Biochemist: The target is a globin domain-containing protein from Leptolyngbya sp. 'hensonii': MQAHLLESSLAQIESRREEFSARFYEHLFTLRPDVQPLFSKTNMAEQQRMLMSALYLIVRNCQKPTLFGPMLQGLGSRHIGYGTEGDCFPDMGRALVATFAEYLGDQWSADLETAWLTAFGEISRHMLAGVKQG

The starting design is a 66-residue minibinder: SELRRNARQLLREVRELKRESRSGRLTPIQRSMIMFRLFMGEIVYLESGDPEAGRLIRQIEDAINN

Predicted complex (target, then binder):
């Protein structure tokens, strides 16, 4: 089951969550250098903490599809441009996987990579379903 | 709360970007970055249910959709 793999990943980086979340944004800006200047006035410590909170909640809620799926569909219907060229959401997933691979080292595996990519794929599918209903 | 502060800051940034814009609208890159940050806030809002955070999130959505 994918949920325990996601939980295990977060548990392994918990004591280093601040540096992990900072490194995530470095990976994101490497993938998308065009968005980095838009963070020049942003409180990055708050953004990093918000990322970690969101990750924990995603893992906690991935087994509650009756609540999580409709919320993601609503997000999709309200986010005009999701799924179009320039959309950051796929790059978020790629940056996250790169960061986990860096921090887990020998503990990183194809199973863990598949688990995280599947979770983001499910999120994307629900959001895309919301876009088409709009 | 931290969600409220984050949402207020994001709303201010969106409004500033729109004021600096010739068209009064966000560029596709600006919109994409703001949507990414809003996505994180929406996930956190799912757990908290804070009504003020919800209102701020809706204001941000309105601002990015023009």
């Amino acid at each position: 089951m994918q949920a325990h793999l996601l939980e295990s990943s977060l548990a392994q980086i918990e004591s280093r969550r601040e540096e992990f979340s900072a490194r995530f944004y470095e990976h994101l800006f490497t993938l998308r250098p065009d968005v980095q200047p838009l963070f020049s006035k942003t409180n990055m410590a708050e953004q990093q903490r918000m990322l970690m909170s969101a990750l924990y909640l995603i893992v906690r809620n991935c087994q509650k599809p009756t609540l999580f799926g409709p919320m993601l569909q609503g997000l999709g219907s309200r986010h005009i441009g999701y799924g179009t060229e320039g959309d950051c959401f796929p790059d978020m997933g790629r940056a996250l996987v790169a960061t986990f691979a860096e921090y887990l080292g020998d503990q990183w595996s194809a199973d863990l990579e598949t688990a995280w990519l599947t979770a983001f794929g499910e999120i994307s599918r629900h959001m895309l379903a919301g876009v088409k209903q709009g | 709360s931290e969600l409220r502060r984050n949402a207020r800051q994001l709303l201010r940034e969106v409004r500033e970007l729109k004021r600096e814009s010739r068209s009064g609208r966000l560029t596709p890159i600006q919109r994409s970055m703001i949507m990414f940050r809003l996505f994180m806030g929406e996930i956190v809002y799912l757990e908290s249910g804070d009504p003020e955070a919800g209102r701020l999130i809706r204001q941000i959505e309105d601002a990015i959709n023009n």

Where do they meet?

Structural biologist: The binder's second helix lies along a hydrophobic stretch of the target, including Phe24, Met50, Leu57, Phe89 and Met127. Its first and third helices add mostly polar contacts. All structures and binding effects here, however plausible, are computed rather than measured.

Biochemist: With that design as the template, does changing binder methionine 40 to isoleucine hurt or help?

Structural biologist: Neither, by prediction. Both hydrophobic side chains touch the target's Met50, Leu51 and Ala54, so branching seems tolerated. The template stays.

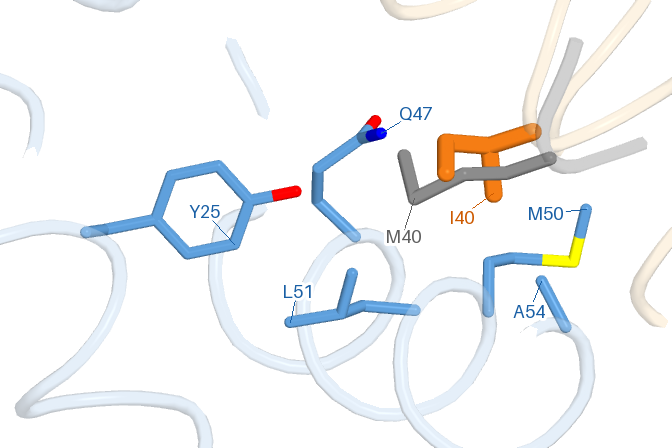
Methionine 40 to isoleucine near target Met50, Leu51 and Ala54, with the old side chain gray, the new orange and target residues blue. Each close-up shows one of several predicted models, with close polar atoms joined by dashes; the text counts only contacts that most of the models share.

Biochemist: Is the valine 44 to methionine variant predicted to bind more strongly?

Structural biologist: No, it appears comparable. The longer side chain meets the same target residues, Met50, Ser53 and Leu57, and is not kept.

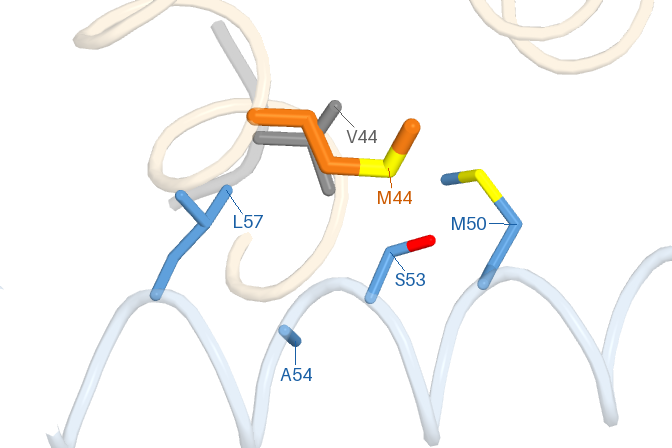
Valine 44 to methionine beside target Met50, Ser53 and Leu57.

Biochemist: Would phenylalanine 39 to methionine outcompete the template?

Structural biologist: Yes, plausibly it would. Methionine keeps the target's Ile123 and Met127 and exchanges Leu75 for Phe89 and Phe120, while binder Ile43 picks up Leu75. A flexible chain may fit this hollow better than a rigid ring. This becomes the template.

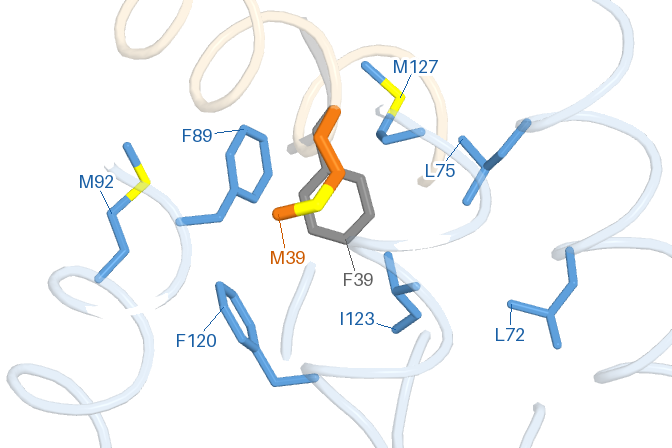
Phenylalanine 39 to methionine among target Leu75, Phe89, Phe120, Ile123 and Met127.

Biochemist: After glutamate 2 to alanine, phenylalanine 36 to glutamine and leucine 46 to isoleucine, is binding more or less avid?

Structural biologist: Much less avid, the predictions suggest. Position 2 loses its salt bridge to target Arg49, and position 46 trades target Gly74 and Leu75 for Phe68. Gln36 hydrogen-bonds to target Asp87 but abandons Phe24 and Phe120. A polar amide suits that aromatic pocket poorly, though no substitution is isolated.

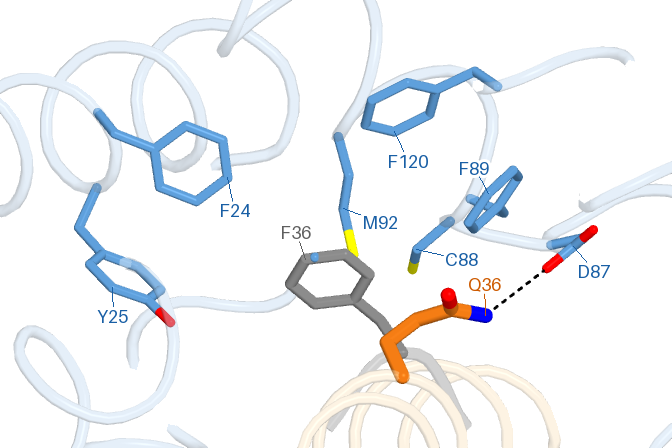
Phenylalanine 36 to glutamine near target Phe24, Asp87, Phe89 and Phe120.

Biochemist: Would glutamate 2 to arginine with asparagine 6 to glutamine make the binder better?

Structural biologist: Probably not; it looks far worse. Attraction to target Arg49 becomes a meeting of positive charges, which may outweigh Gln6's new hydrogen bond to the backbone of target Glu46.

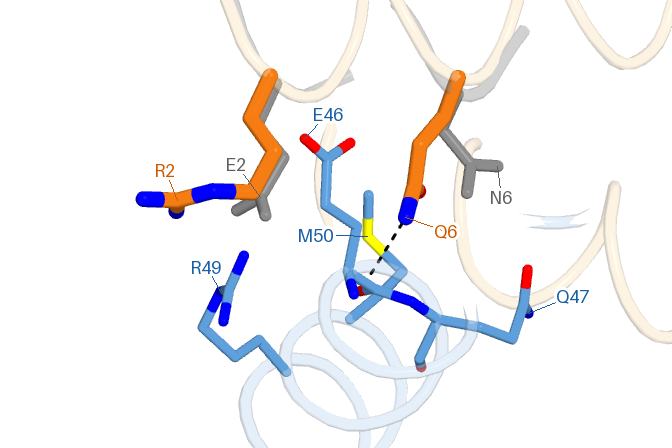
Asparagine 6 to glutamine and glutamate 2 to arginine near target Glu46, Arg49 and Met50.

Biochemist: Is combining leucine 3 to phenylalanine, arginine 5 to alanine and methionine 35 to leucine an upgrade?

Structural biologist: No, it's a large predicted downgrade. Phe3 still touches target Met50, but Ala5 forfeits the salt bridge to target Glu46, and the shorter Leu35 misses target Leu128. Either loss could contribute.

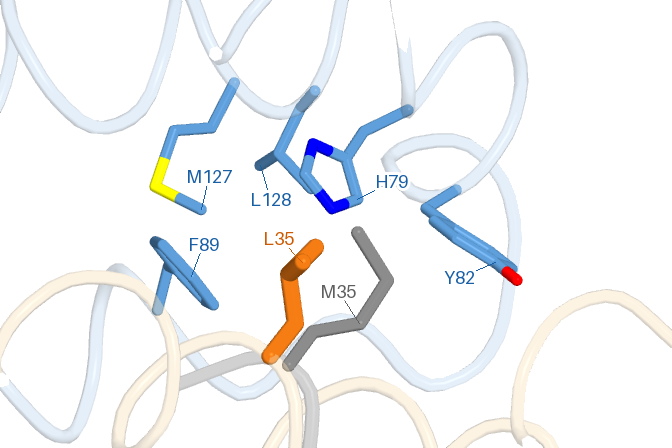
Methionine 35 to leucine near target Tyr82, Phe89, Met127 and Leu128.

Biochemist: Does asparagine 6 to alanine with leucine 17 to methionine hurt or help?

Structural biologist: It helps, by prediction. Ala6, a good helix former, sits against target Glu46 as well as Met50. Met17 reaches target Leu38, which leucine only grazed. Both enter the template, with their separate effects unknown.

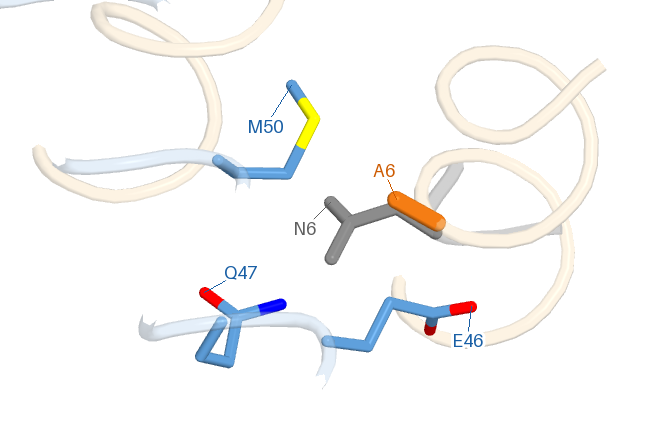
Asparagine 6 to alanine beside target Glu46 and Met50.

Biochemist: Is a variant with alanine 6 to methionine, methionine 39 to isoleucine and methionine 40 to leucine predicted to bind more strongly?

Structural biologist: No, it appears to bind far more weakly. Met6 loses target Glu46, but Ile39 adds target Leu75 and Leu40 keeps its partners. Those contacts hardly explain so large a drop.

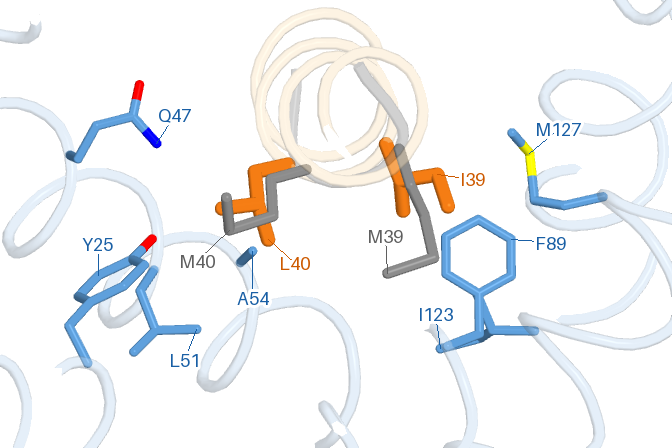
Methionine 39 to isoleucine and methionine 40 to leucine near target Leu51, Ala54, Phe89 and Ile123.

Biochemist: Would proline 28 to serine with glutamine 30 to arginine outcompete the template?

Structural biologist: No, plausibly it would lose. Ser28 swaps proline's contact with target Glu85 for a hydrogen bond to its backbone, and Arg30 stays against target Leu38. The cause is unclear, though binder Glu61 loses a hydrogen bond to target His79.

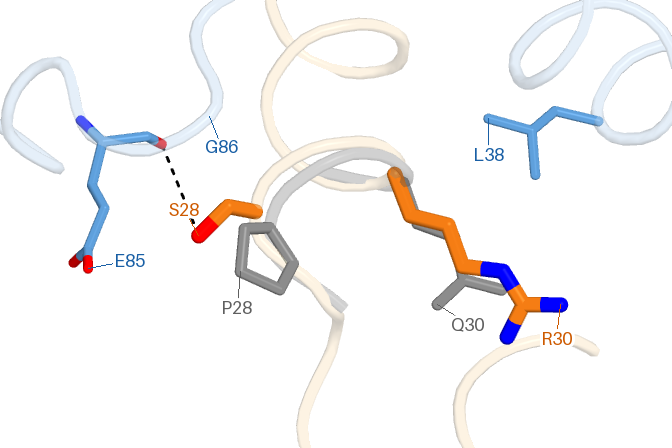
Proline 28 to serine and glutamine 30 to arginine near target Leu38 and Glu85.

Biochemist: After glutamine 30 to methionine, serine 32 to threonine and isoleucine 43 to leucine, is binding more or less avid?

Structural biologist: Less avid, in the prediction. Met30 keeps target Leu38, but Thr32 lacks serine's hydrogen bond to the backbone of target Cys88. Leu43 gains target Phe68 while losing Leu57 and Leu75, so shape may matter even between isomers.

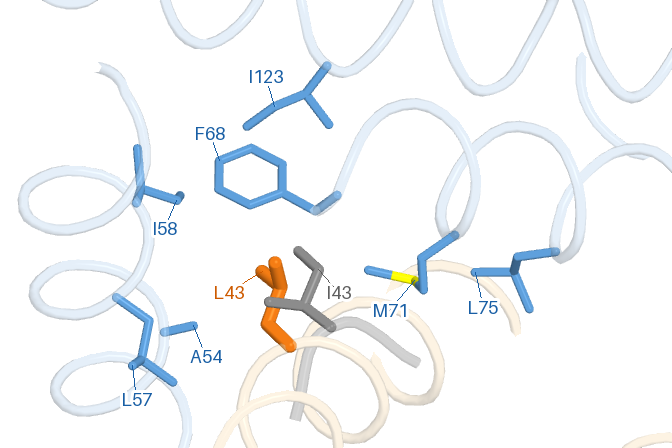
Isoleucine 43 to leucine among target Leu57, Phe68, Met71 and Leu75.

Biochemist: Would isoleucine 29 to valine with glycine 41 to leucine make the binder better?

Structural biologist: Probably, yes. Position 29 only skims the target either way, whereas Leu41 rests on target Met50, which glycine scarcely reached. Replacing glycine could also steady the helix, although neither substitution is isolated. Both join the template.

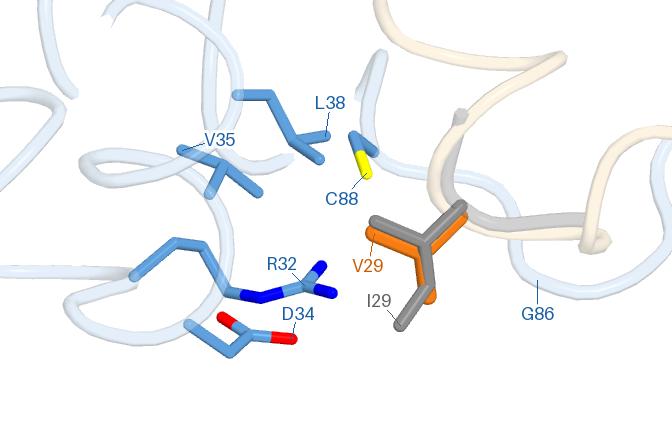
Isoleucine 29 to valine near target Val35, Leu38 and Cys88.

Biochemist: Is combining alanine 6 to tyrosine, methionine 17 to valine and arginine 31 to methionine an upgrade?

Structural biologist: No, it's a predicted sideways move. Tyr6 hydrogen-bonds to target Gln47 and Met31 settles against target Gly81 and Tyr82, but the short Val17 loses target Leu38. Gains and losses may cancel, and the template stays.

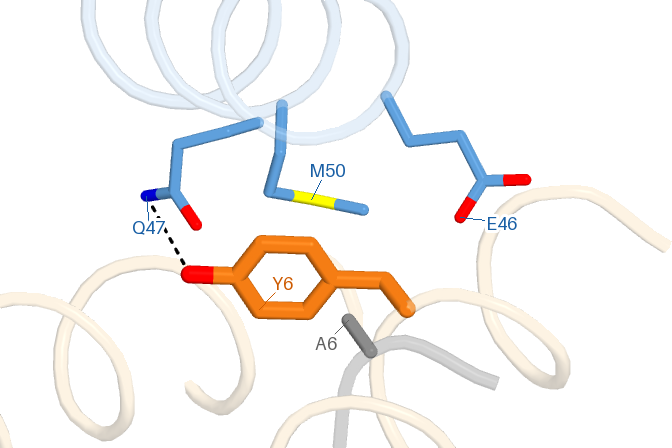
Alanine 6 to tyrosine near target Glu46, Gln47 and Met50.

Biochemist: Does leucine 3 to tryptophan hurt or help?

Structural biologist: It is predicted to hurt. Tryptophan leans on target Met50, which leucine only brushed, but binder Ala6 loses target Glu46. The bulky ring may nudge the first helix aside.

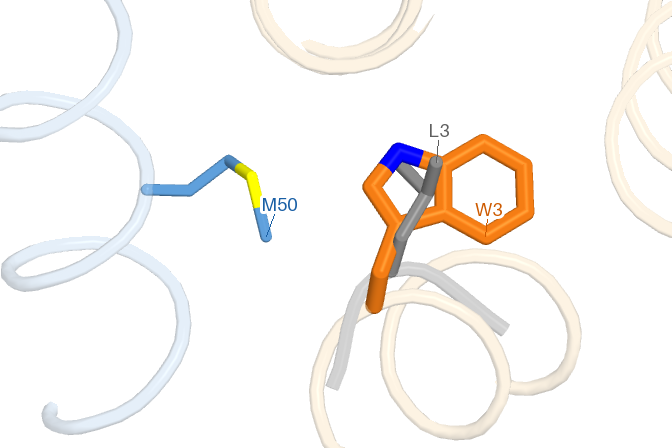
Leucine 3 to tryptophan beside target Met50.

Biochemist: Is a variant with glutamine 9 to histidine, methionine 40 to isoleucine and glutamine 59 to glutamate predicted to bind more strongly?

Structural biologist: Yes, it appears to. Position 9 trades a hydrogen bond to target Lys41's backbone for one to target Glu46, which loses its salt bridge with binder Arg5. Ile40, neutral alone earlier, touches target Met50 and Leu51, while position 59 has no lasting target contact. Histidine is a plausible but unproven cause. All three enter the template.

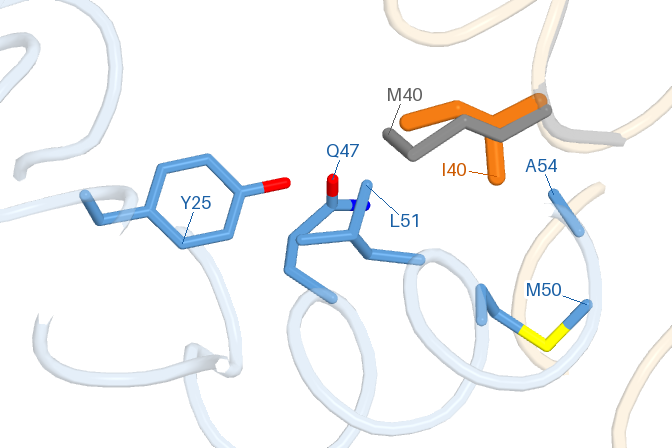
Methionine 40 to isoleucine near target Met50, Leu51 and Ala54.

Biochemist: Would glutamate 16 to leucine outcompete the template?

Structural biologist: Plausibly not; they look evenly matched. Leucine still touches target Lys41 but cannot form glutamate's salt bridge, suggesting that this pairing adds little. Glutamate stays.

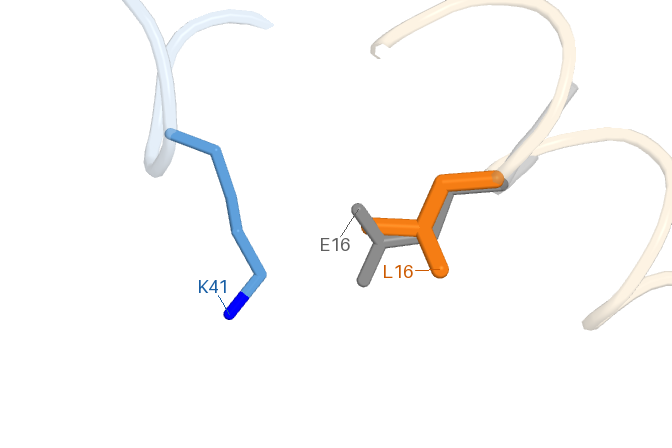
Glutamate 16 to leucine beside target Lys41.

Biochemist: After methionine 33 to phenylalanine, methionine 35 to glutamine and methionine 39 to isoleucine, is binding more or less avid?

Structural biologist: Far less avid, as modelled. Phe33 exchanges target Phe39 for Leu28, and Ile39 loses target Ile123. Polar Gln35 lets go of target Phe89, Met127 and Leu128, a likely cost, though the blame cannot be divided.

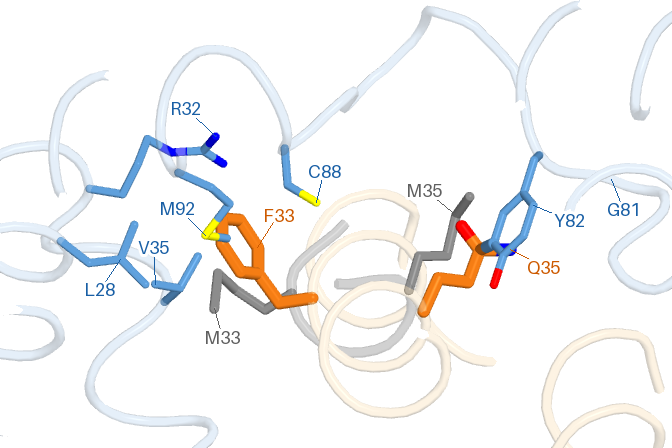
Methionine 33 to phenylalanine and methionine 35 to glutamine near target Leu28, Val35, Tyr82 and Met92.

Biochemist: Would serine 32 to tryptophan with isoleucine 43 to glutamine make the binder better?

Structural biologist: Probably not; it looks far worse, and the variant cannot be placed reliably on the target. Tryptophan might crowd target Cys88, where serine hydrogen-bonds, and glutamine would bring polarity to isoleucine's hydrophobic patch around target Leu57 and Ile58.

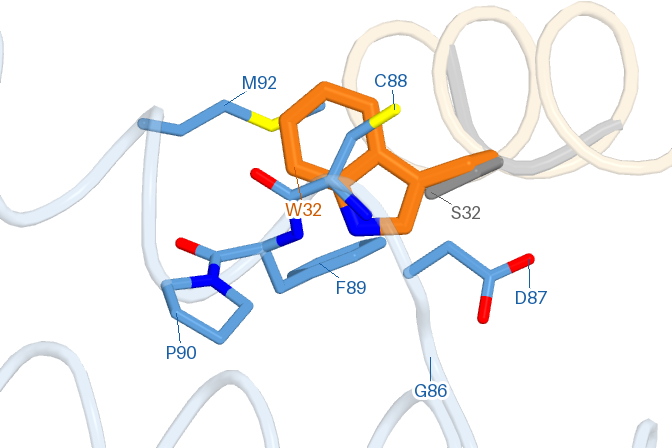
Serine 32 to tryptophan, laid onto the template's pose, near target Asp87, Cys88 and Phe89.

Biochemist: Is glutamate 16 to aspartate an upgrade?

Structural biologist: No, another predicted sideways move. The shorter acid loses target Lys41, which pairs with binder Glu20 instead. Position 16 again seems forgiving, and the template stays.

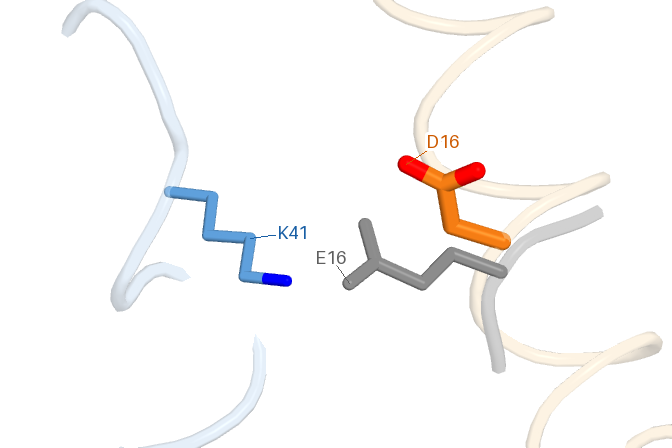
Glutamate 16 to aspartate near target Lys41.

Biochemist: Does proline 28 to isoleucine with isoleucine 43 to alanine hurt or help?

Structural biologist: It hurts badly, by prediction. Ile28 gains contact with target Glu85, but Ala43 keeps only target Ala54, losing Leu57, Ile58, Met71 and Leu75. The resulting gap is the likelier culprit.

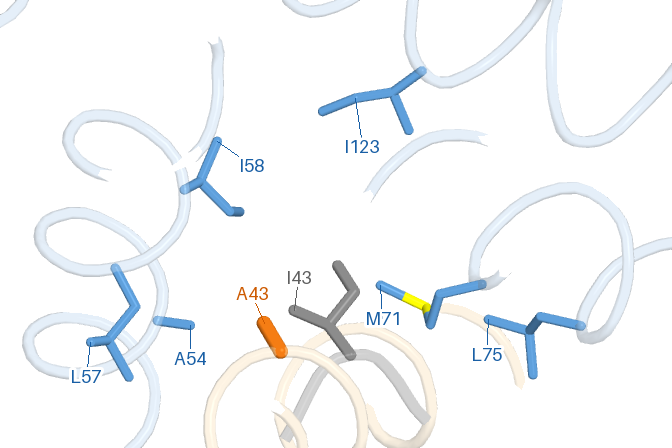
Isoleucine 43 to alanine among target Ala54, Leu57, Ile58, Met71 and Leu75.

Biochemist: Which design comes out best?

Structural biologist: The template carrying Ala6, His9, Met17, Val29, Met39, Ile40, Leu41 and Glu59. It has a confidently modelled interface and is predicted to bind far better than the start: SELRRAARHLLREVREMKRESRSGRLTPVQRSMIMFRLMILEIVYLESGDPEAGRLIREIEDAINN

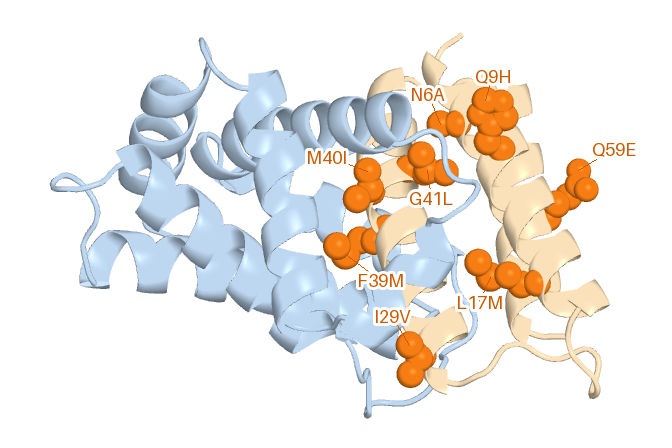
The final complex, target pale blue and binder pale orange, with side chains that differ from the start as orange spheres.

Biochemist: What does this target want from a binder?

Structural biologist: The predictions favor a closely fitted hydrophobic second helix: aromatic Phe36, flexible methionines at 35 and 39 near target Phe89 and Met127, and branched Ile43 against target Leu57 and Leu75. Of these, only Met39 is supported by a lone substitution. Positions 40 and 44 accept methionine or a branched hydrophobic residue, and Leu41 adds contact with target Met50.

At the edges, the predictions favor small Ser32 by target Cys88, an acid at 2 facing target Arg49, and Met17 reaching target Leu38, with Ala6 and His9 beside target Glu46, all judged from combined substitutions. Position 16 is tolerant. They argue against tryptophan at 3 and, more tentatively, against arginine at 2, bulk at 32, alanine at 43, and polar side chains at 35, 36 or 43.